# Designing a nanobody against a DUF3253 protein

The target is a DUF3253 domain-containing protein from Actinomycetota.

Target sequence: MQPVDTALEVAILELLAGRARDASICPSEAARHVGGETWRALMEPARMAARRLVERGEVQITQAGRVVDPSRAKGPIRVRRSRR

Starting nanobody, numbered sequentially: QVQLQESGGGLVQAGGSLRLSCAASGGTSGILFIGWFRQAPGKEREFVAASLPSTGFTYYADSVRGRFTISRDNAKNTVYLEMNSLKPEDTAVYYCAALVLTSSGSGGPSFEDFWGQGTQVTVSS

Folding the sequences together gives this model.
Amino acid sequence: MQPVDTALEVAILELLAGRARDASICPSEAARHVGGETWRALMEPARMAARRLVERGEVQITQAGRVVDPSRAKGPIRVRRSRR
Amino acid sequence: QVQLQESGGGLVQAGGSLRLSCAASGGTSGILFIGWFRQAPGKEREFVAASLPSTGFTYYADSVRGRFTISRDNAKNTVYLEMNSLKPEDTAVYYCAALVLTSSGSGGPSFEDFWGQGTQVTVSS
């Protein structure tokens, strides 16, 4: 596990913690939170971070409001806290 | 380039406390993330605690939450890990690590990971 990977996981969790329980974020918000204007270089790491958080049960990935399997998702995704 | 030096490791009895330090130098304004990782014998390196410099947000691995505290002294460019209620399973080499925004020559900004050399923490029963 590398610092860049952990930075984006932490950023996702921080952003969700500052939102309503049911809110979601785009991975680009985490990328911008860490990288500022250089955020595009962090987009793929941000998507991978979201997937790792899904594997740990901390978040869900959604498309059009529906939870999806991260390995099969195509197109834009959102990330939200797990409903547990 | 950014350089990270850990210190403060040692031998301590279970239930005891230690404070680790990570002194950062050389281009520290580019640090986007700084945190602590550890590696026990025969195990993979794992995340322990982190601080996001931009917001001061802190995050901890579940195994250390409530026992460890990360803090920062901006005047000294130093990050601390205060470890309380130490357990034998906390025995590991502790590494400071950072994500740093660097500039490339003609290619624009890039990101690099930097690691300290590590400091040994041993918790006896």

Nothing here is measured in a lab: every structure and every effect comes from a computed prediction.

## The binder loops and the target's N-terminal region

What happens when the binder takes F33Y, L52G, S54P and D113S together? Predicted affinity decreases. In the starting design, F33 rests on target P3, T6 and A7, L52 covers target V10, and S54 grazes target H33. D113 touches target P3 and hydrogen-bonds to the V4 backbone. The variant has no reliable placement, so the loss cannot be traced to one mutation.

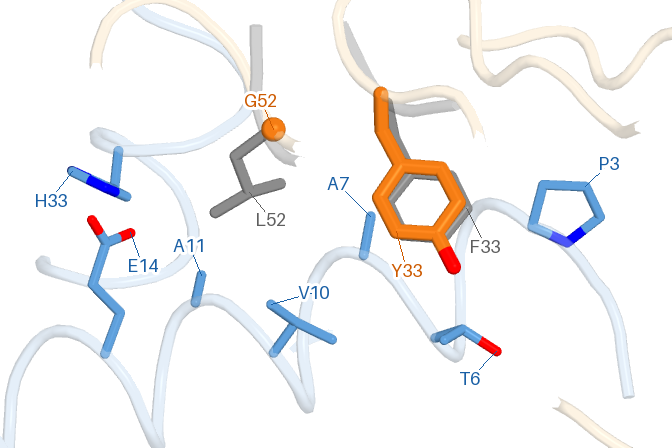
F33Y and L52G, laid onto the earlier pose near target P3, T6, A7 and V10, with old side chains gray, new ones orange and target residues blue. These views use one predicted model apiece and draw its polar contacts as dashes; the description keeps to bonds found in a majority of the models.

How does D113F, in CDR3, fare? It is predicted to destabilize the complex greatly, and the binding mode becomes uncertain. Phenylalanine is bulkier than aspartate and its side chain cannot hydrogen-bond to the target's V4 backbone, either of which could explain the loss.

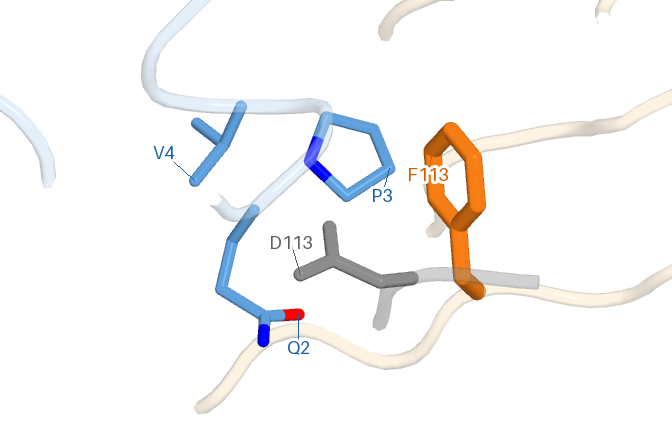
D113F beside target Q2, P3 and V4.

What does A98Y do at the base of CDR3? Predicted affinity increases, and this variant becomes the parent sequence. The alanine only brushes target P3 and the tyrosine makes no consistent contact with the target, so the contacts do not explain the gain.

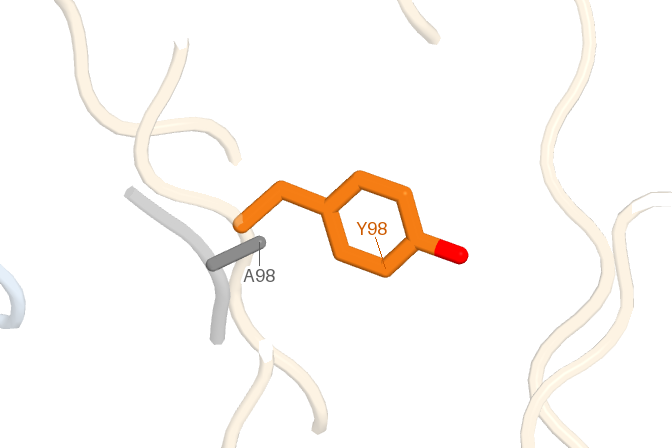
A98Y, with no target residue close enough to be drawn.

Does Y59D in CDR2 make a difference? Predicted affinity is essentially unchanged, and the parent sequence keeps Y59. The tyrosine lies against target V10 and L13, whereas aspartate reaches only V10. The L13 contact appears dispensable in this design.

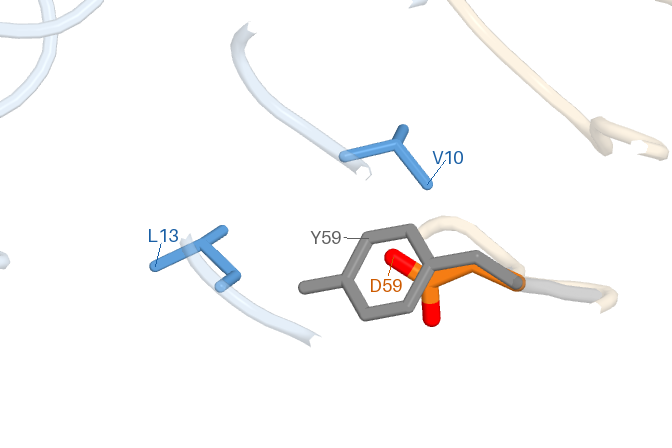
Y59D beside target V10 and L13.

What about D113N? This mutation is predicted to stabilize the complex and is carried forward. In the parent sequence, D113 now touches only target P3. Asparagine fits against Q2, P3 and V4 and hydrogen-bonds to the V4 backbone. Nearby, binder A97 gains contact with target P3, and binder W115 forms a hydrogen bond to target Q2. A neutral amide, similar in size to aspartate but able to donate as well as accept hydrogen bonds, seems to suit this stretch.

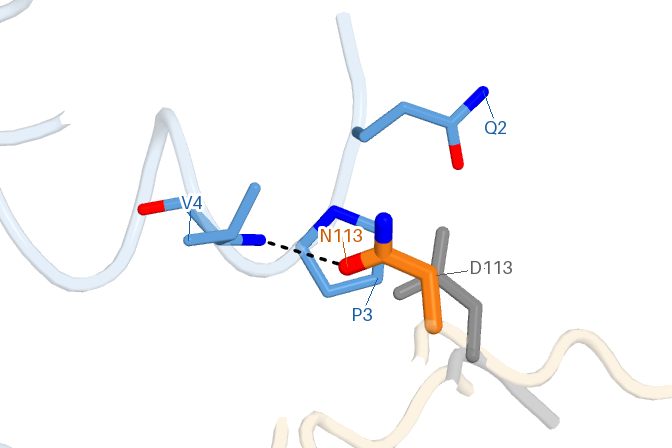
D113N beside target Q2, P3 and V4.

What if N113Q lengthens that side chain by one carbon? Predicted affinity decreases, so N113 stays. Glutamine keeps the packing on target P3 and V4 and the backbone hydrogen bond, but loses Q2, as does the hydrogen bond from binder W115. Length appears to matter along with chemistry.

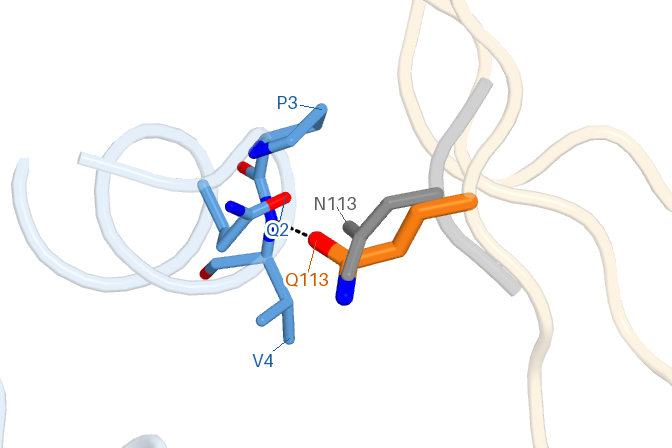
N113Q beside target Q2, P3 and V4.

## Packing around target V4, T6 and A7

How do F57M, A97W, L99W and N113S behave together? Predicted affinity decreases sharply, and no dependable pose emerges. In the parent sequence, F57 covers target V10 and E14, while A97, L99 and N113 gather around target P3 and V4. Two tryptophans might crowd that patch, but none of these mutations is tested alone.

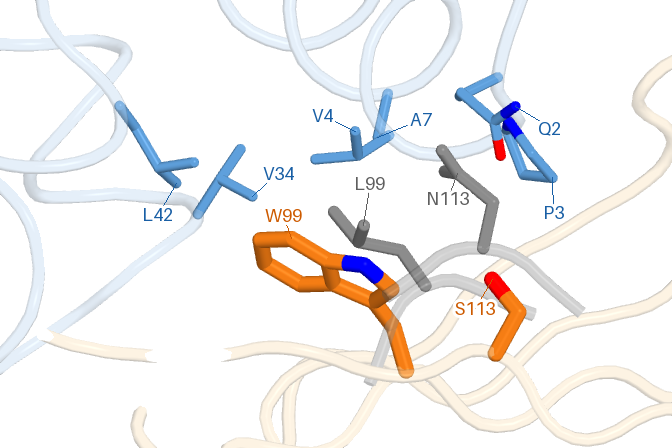
L99W and N113S near target Q2, P3, V4, A7 and L42.

What is the effect of F33V in CDR1? It is predicted to destabilize the complex severely, leaving the binder without a clear position. The phenylalanine spans target P3, T6 and A7, a surface that the smaller valine probably cannot cover in this arrangement.

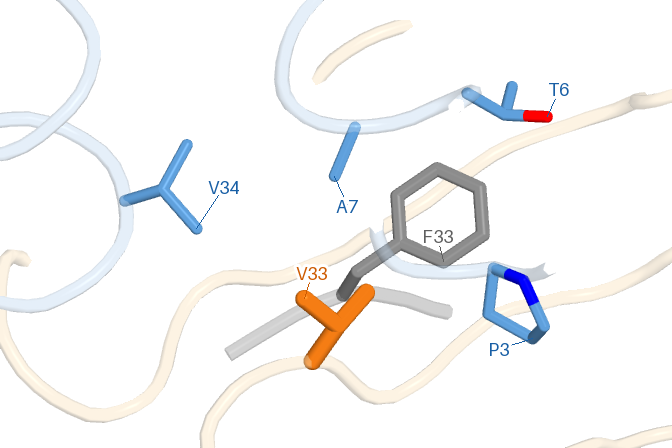
F33V near target P3, T6, A7 and V34.

What follows from combining F33K, T55Q, L99W and F111W? Predicted affinity again decreases steeply, with no trustworthy pose. Besides altering F33 and L99, the variant replaces T55, which hydrogen-bonds to target E14 and touches H33, and F111, which lies on target V4, A41 and L42. Added charge or bulk at mostly nonpolar contacts could be responsible, though the effects cannot be separated.

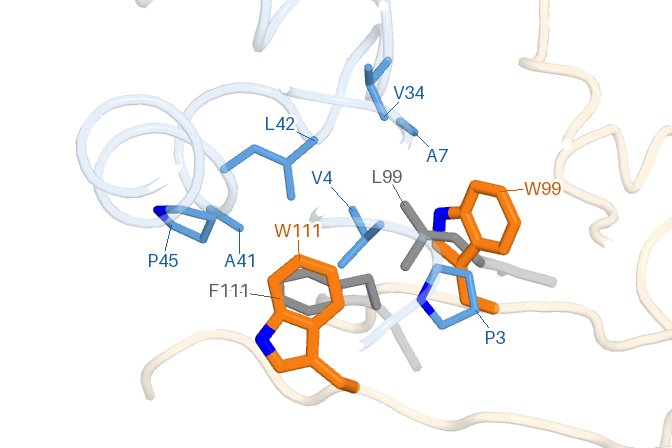
F111W and L99W near target V4, A7, A41, L42 and P45.

How does the complex respond to L99N? A large decrease in affinity is predicted. Leucine makes a hydrophobic contact with target V4. Asparagine touches P3 and V4 and hydrogen-bonds to Q2, but the binder shifts: its L52 leaves target V10 and A11 for V34, and its F33 loses target T6. The new hydrogen bond apparently does not make up for the disturbed packing.

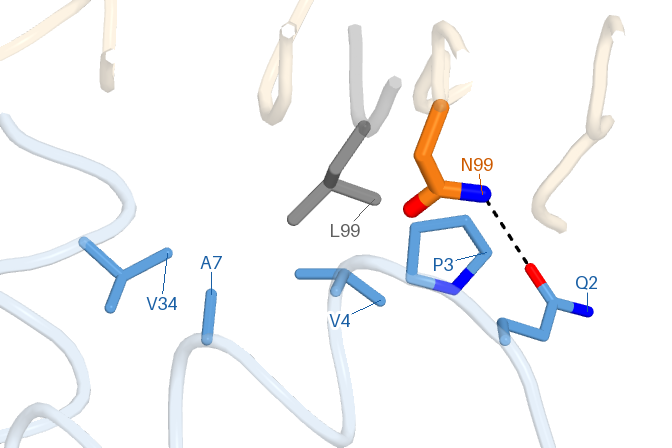
L99N near target Q2, P3, V4 and A7.

What happens when F33V is paired with F111P? Predicted affinity stays about level, and the parent sequence is retained. Binder V33 has no persistent target contact, and P111 touches target T38 and L42, losing V4 and A41. Elsewhere, binder I34 meets target A7, S54 trades its bond to the target H33 backbone for new ones to E14 and H33, and L101 and P109 leave target T38. Since F33V alone is so costly, F111P seems to compensate, perhaps by allowing this rearrangement.

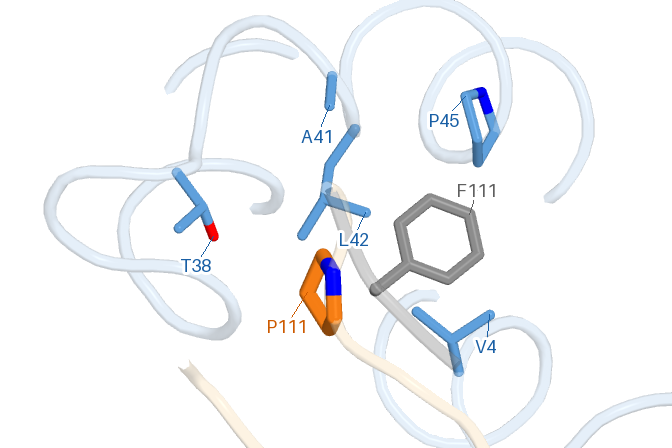
F111P near target V4, T38, A41, L42 and P45.

And L99P? It is predicted to destabilize the complex strongly. Proline gives up leucine's contact with target V4 and only skims P3. Binder F37 moves from target T6 to P3, and binder S54 loses its bond to the target H33 backbone. Together with L99N, this suggests that position 99 needs leucine's hydrophobic reach, although proline may also distort the binder's backbone.

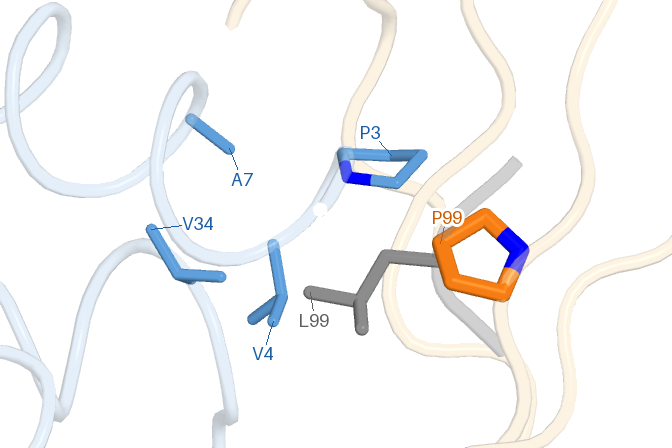
L99P near target P3, V4 and A7.

## The target's R32–G36 segment and the CDR3 contacts

What do S54R and L101I do together? Predicted affinity increases, and both enter the parent sequence. S54 hydrogen-bonds to the backbone of target H33, whereas the longer arginine bonds to the backbones of both R32 and H33 and lies along G35 and G36. Position 101 touches target T38 either way. The gain comes despite binder L52 losing target V10 and T55 losing its bond to target E14. Arginine suits the exposed carbonyls typical of a helix end, but its contribution is not isolated.

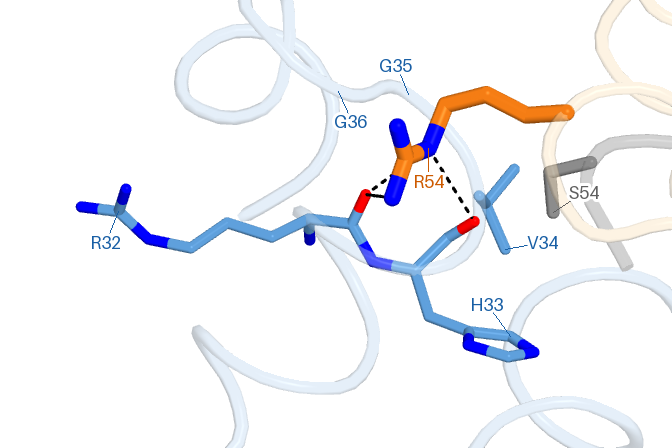
S54R beside target R32, H33, V34, G35 and G36.

How does the set R54N, F57R, F111P and N113D fare? It is predicted to destabilize the complex markedly. N54 bonds to the target V34 backbone in place of R32 and H33, and position 57 moves from target E14 to H33. P111 keeps target L42 but loses V4 and P45, while D113 retains only target P3. Contacts thin out in several places, so no single mutation can be blamed.

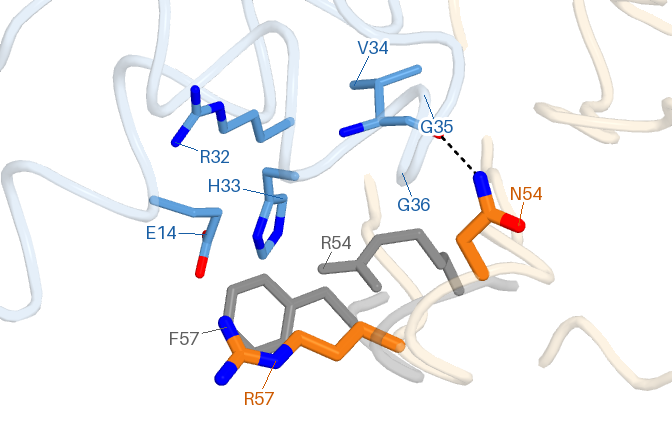
R54N and F57R near target E14 and the R32–G36 segment.

What comes of T28S, L52I, Y98A and T102V? Predicted affinity increases, and all four are kept, returning position 98 to alanine. Position 52 moves from target A11 to H33 and V34. Binder F33 exchanges target P3 for V10 and Y59 gains a hydrogen bond to target H33, while T55 loses target H33 and F57 loses target E14. Positions 28 and 102 have no stable target contact before or after, and 98 only grazes target P3. Repacking around I52 is a plausible cause, but the credit belongs to the set.

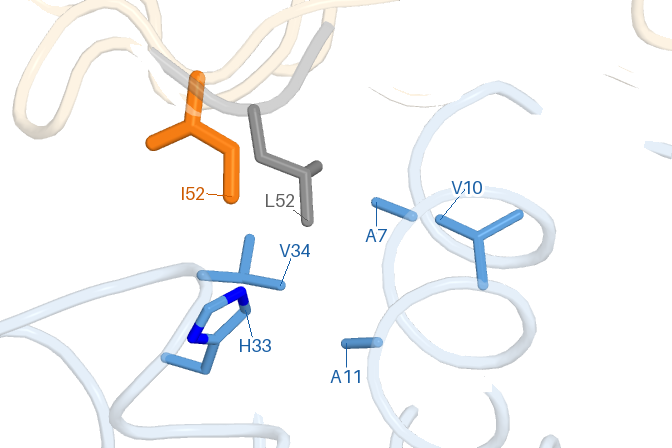
L52I near target A7, V10, A11, H33 and V34.

What does N113E change? Predicted affinity decreases, and asparagine stays. Glutamate preserves the contacts with target Q2, P3 and V4, including the backbone hydrogen bond, but binder F33 loses target V10 and A97 loses target P3. As with glutamine, the extra length may unsettle neighboring contacts.

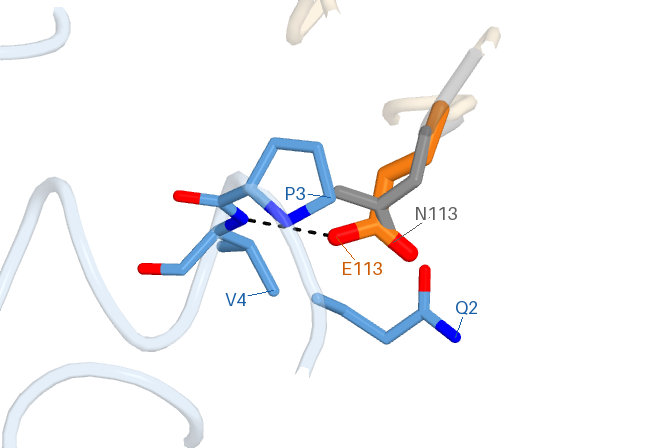
N113E beside target Q2, P3 and V4.

## What the target wants from a binder

The best design carries T28S, L52I, S54R, L101I, T102V and D113N. Its modelled interface is confident, and its predicted affinity is far higher than that of the starting nanobody.

Final sequence: QVQLQESGGGLVQAGGSLRLSCAASGGSSGILFIGWFRQAPGKEREFVAASIPRTGFTYYADSVRGRFTISRDNAKNTVYLEMNSLKPEDTAVYYCAALVIVSSGSGGPSFENFWGQGTQVTVSS

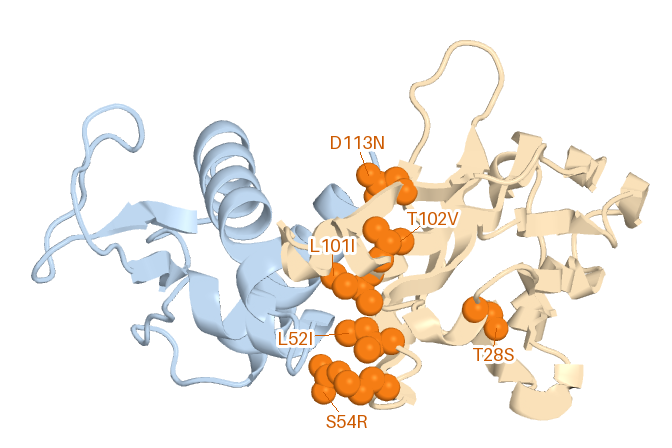
The whole final complex, with the target pale blue, the binder pale orange and side chains that differ from the start as orange spheres.

At the target's Q2–V4 stretch, the predictions favor a short neutral amide at binder position 113 and a hydrophobic leucine at 99, with A97 and W115 against target P3. They also favor aromatic cover: binder F33, F37 and F47 on the helix bearing target T6, A7 and V10, and binder F111 on target V4, L42 and P45. Around target R32–G36, the favored combination is a long hydrogen-bond donor, R54, beside a branched hydrophobic residue, I52, although each arrives with other mutations.

The predictions argue against aromatic, acidic or longer side chains at 113, asparagine or proline at 99, and shrinking F33 on its own. Context matters too: F33V is tolerated alongside F111P, and position 98 gains as tyrosine yet is alanine in the best design.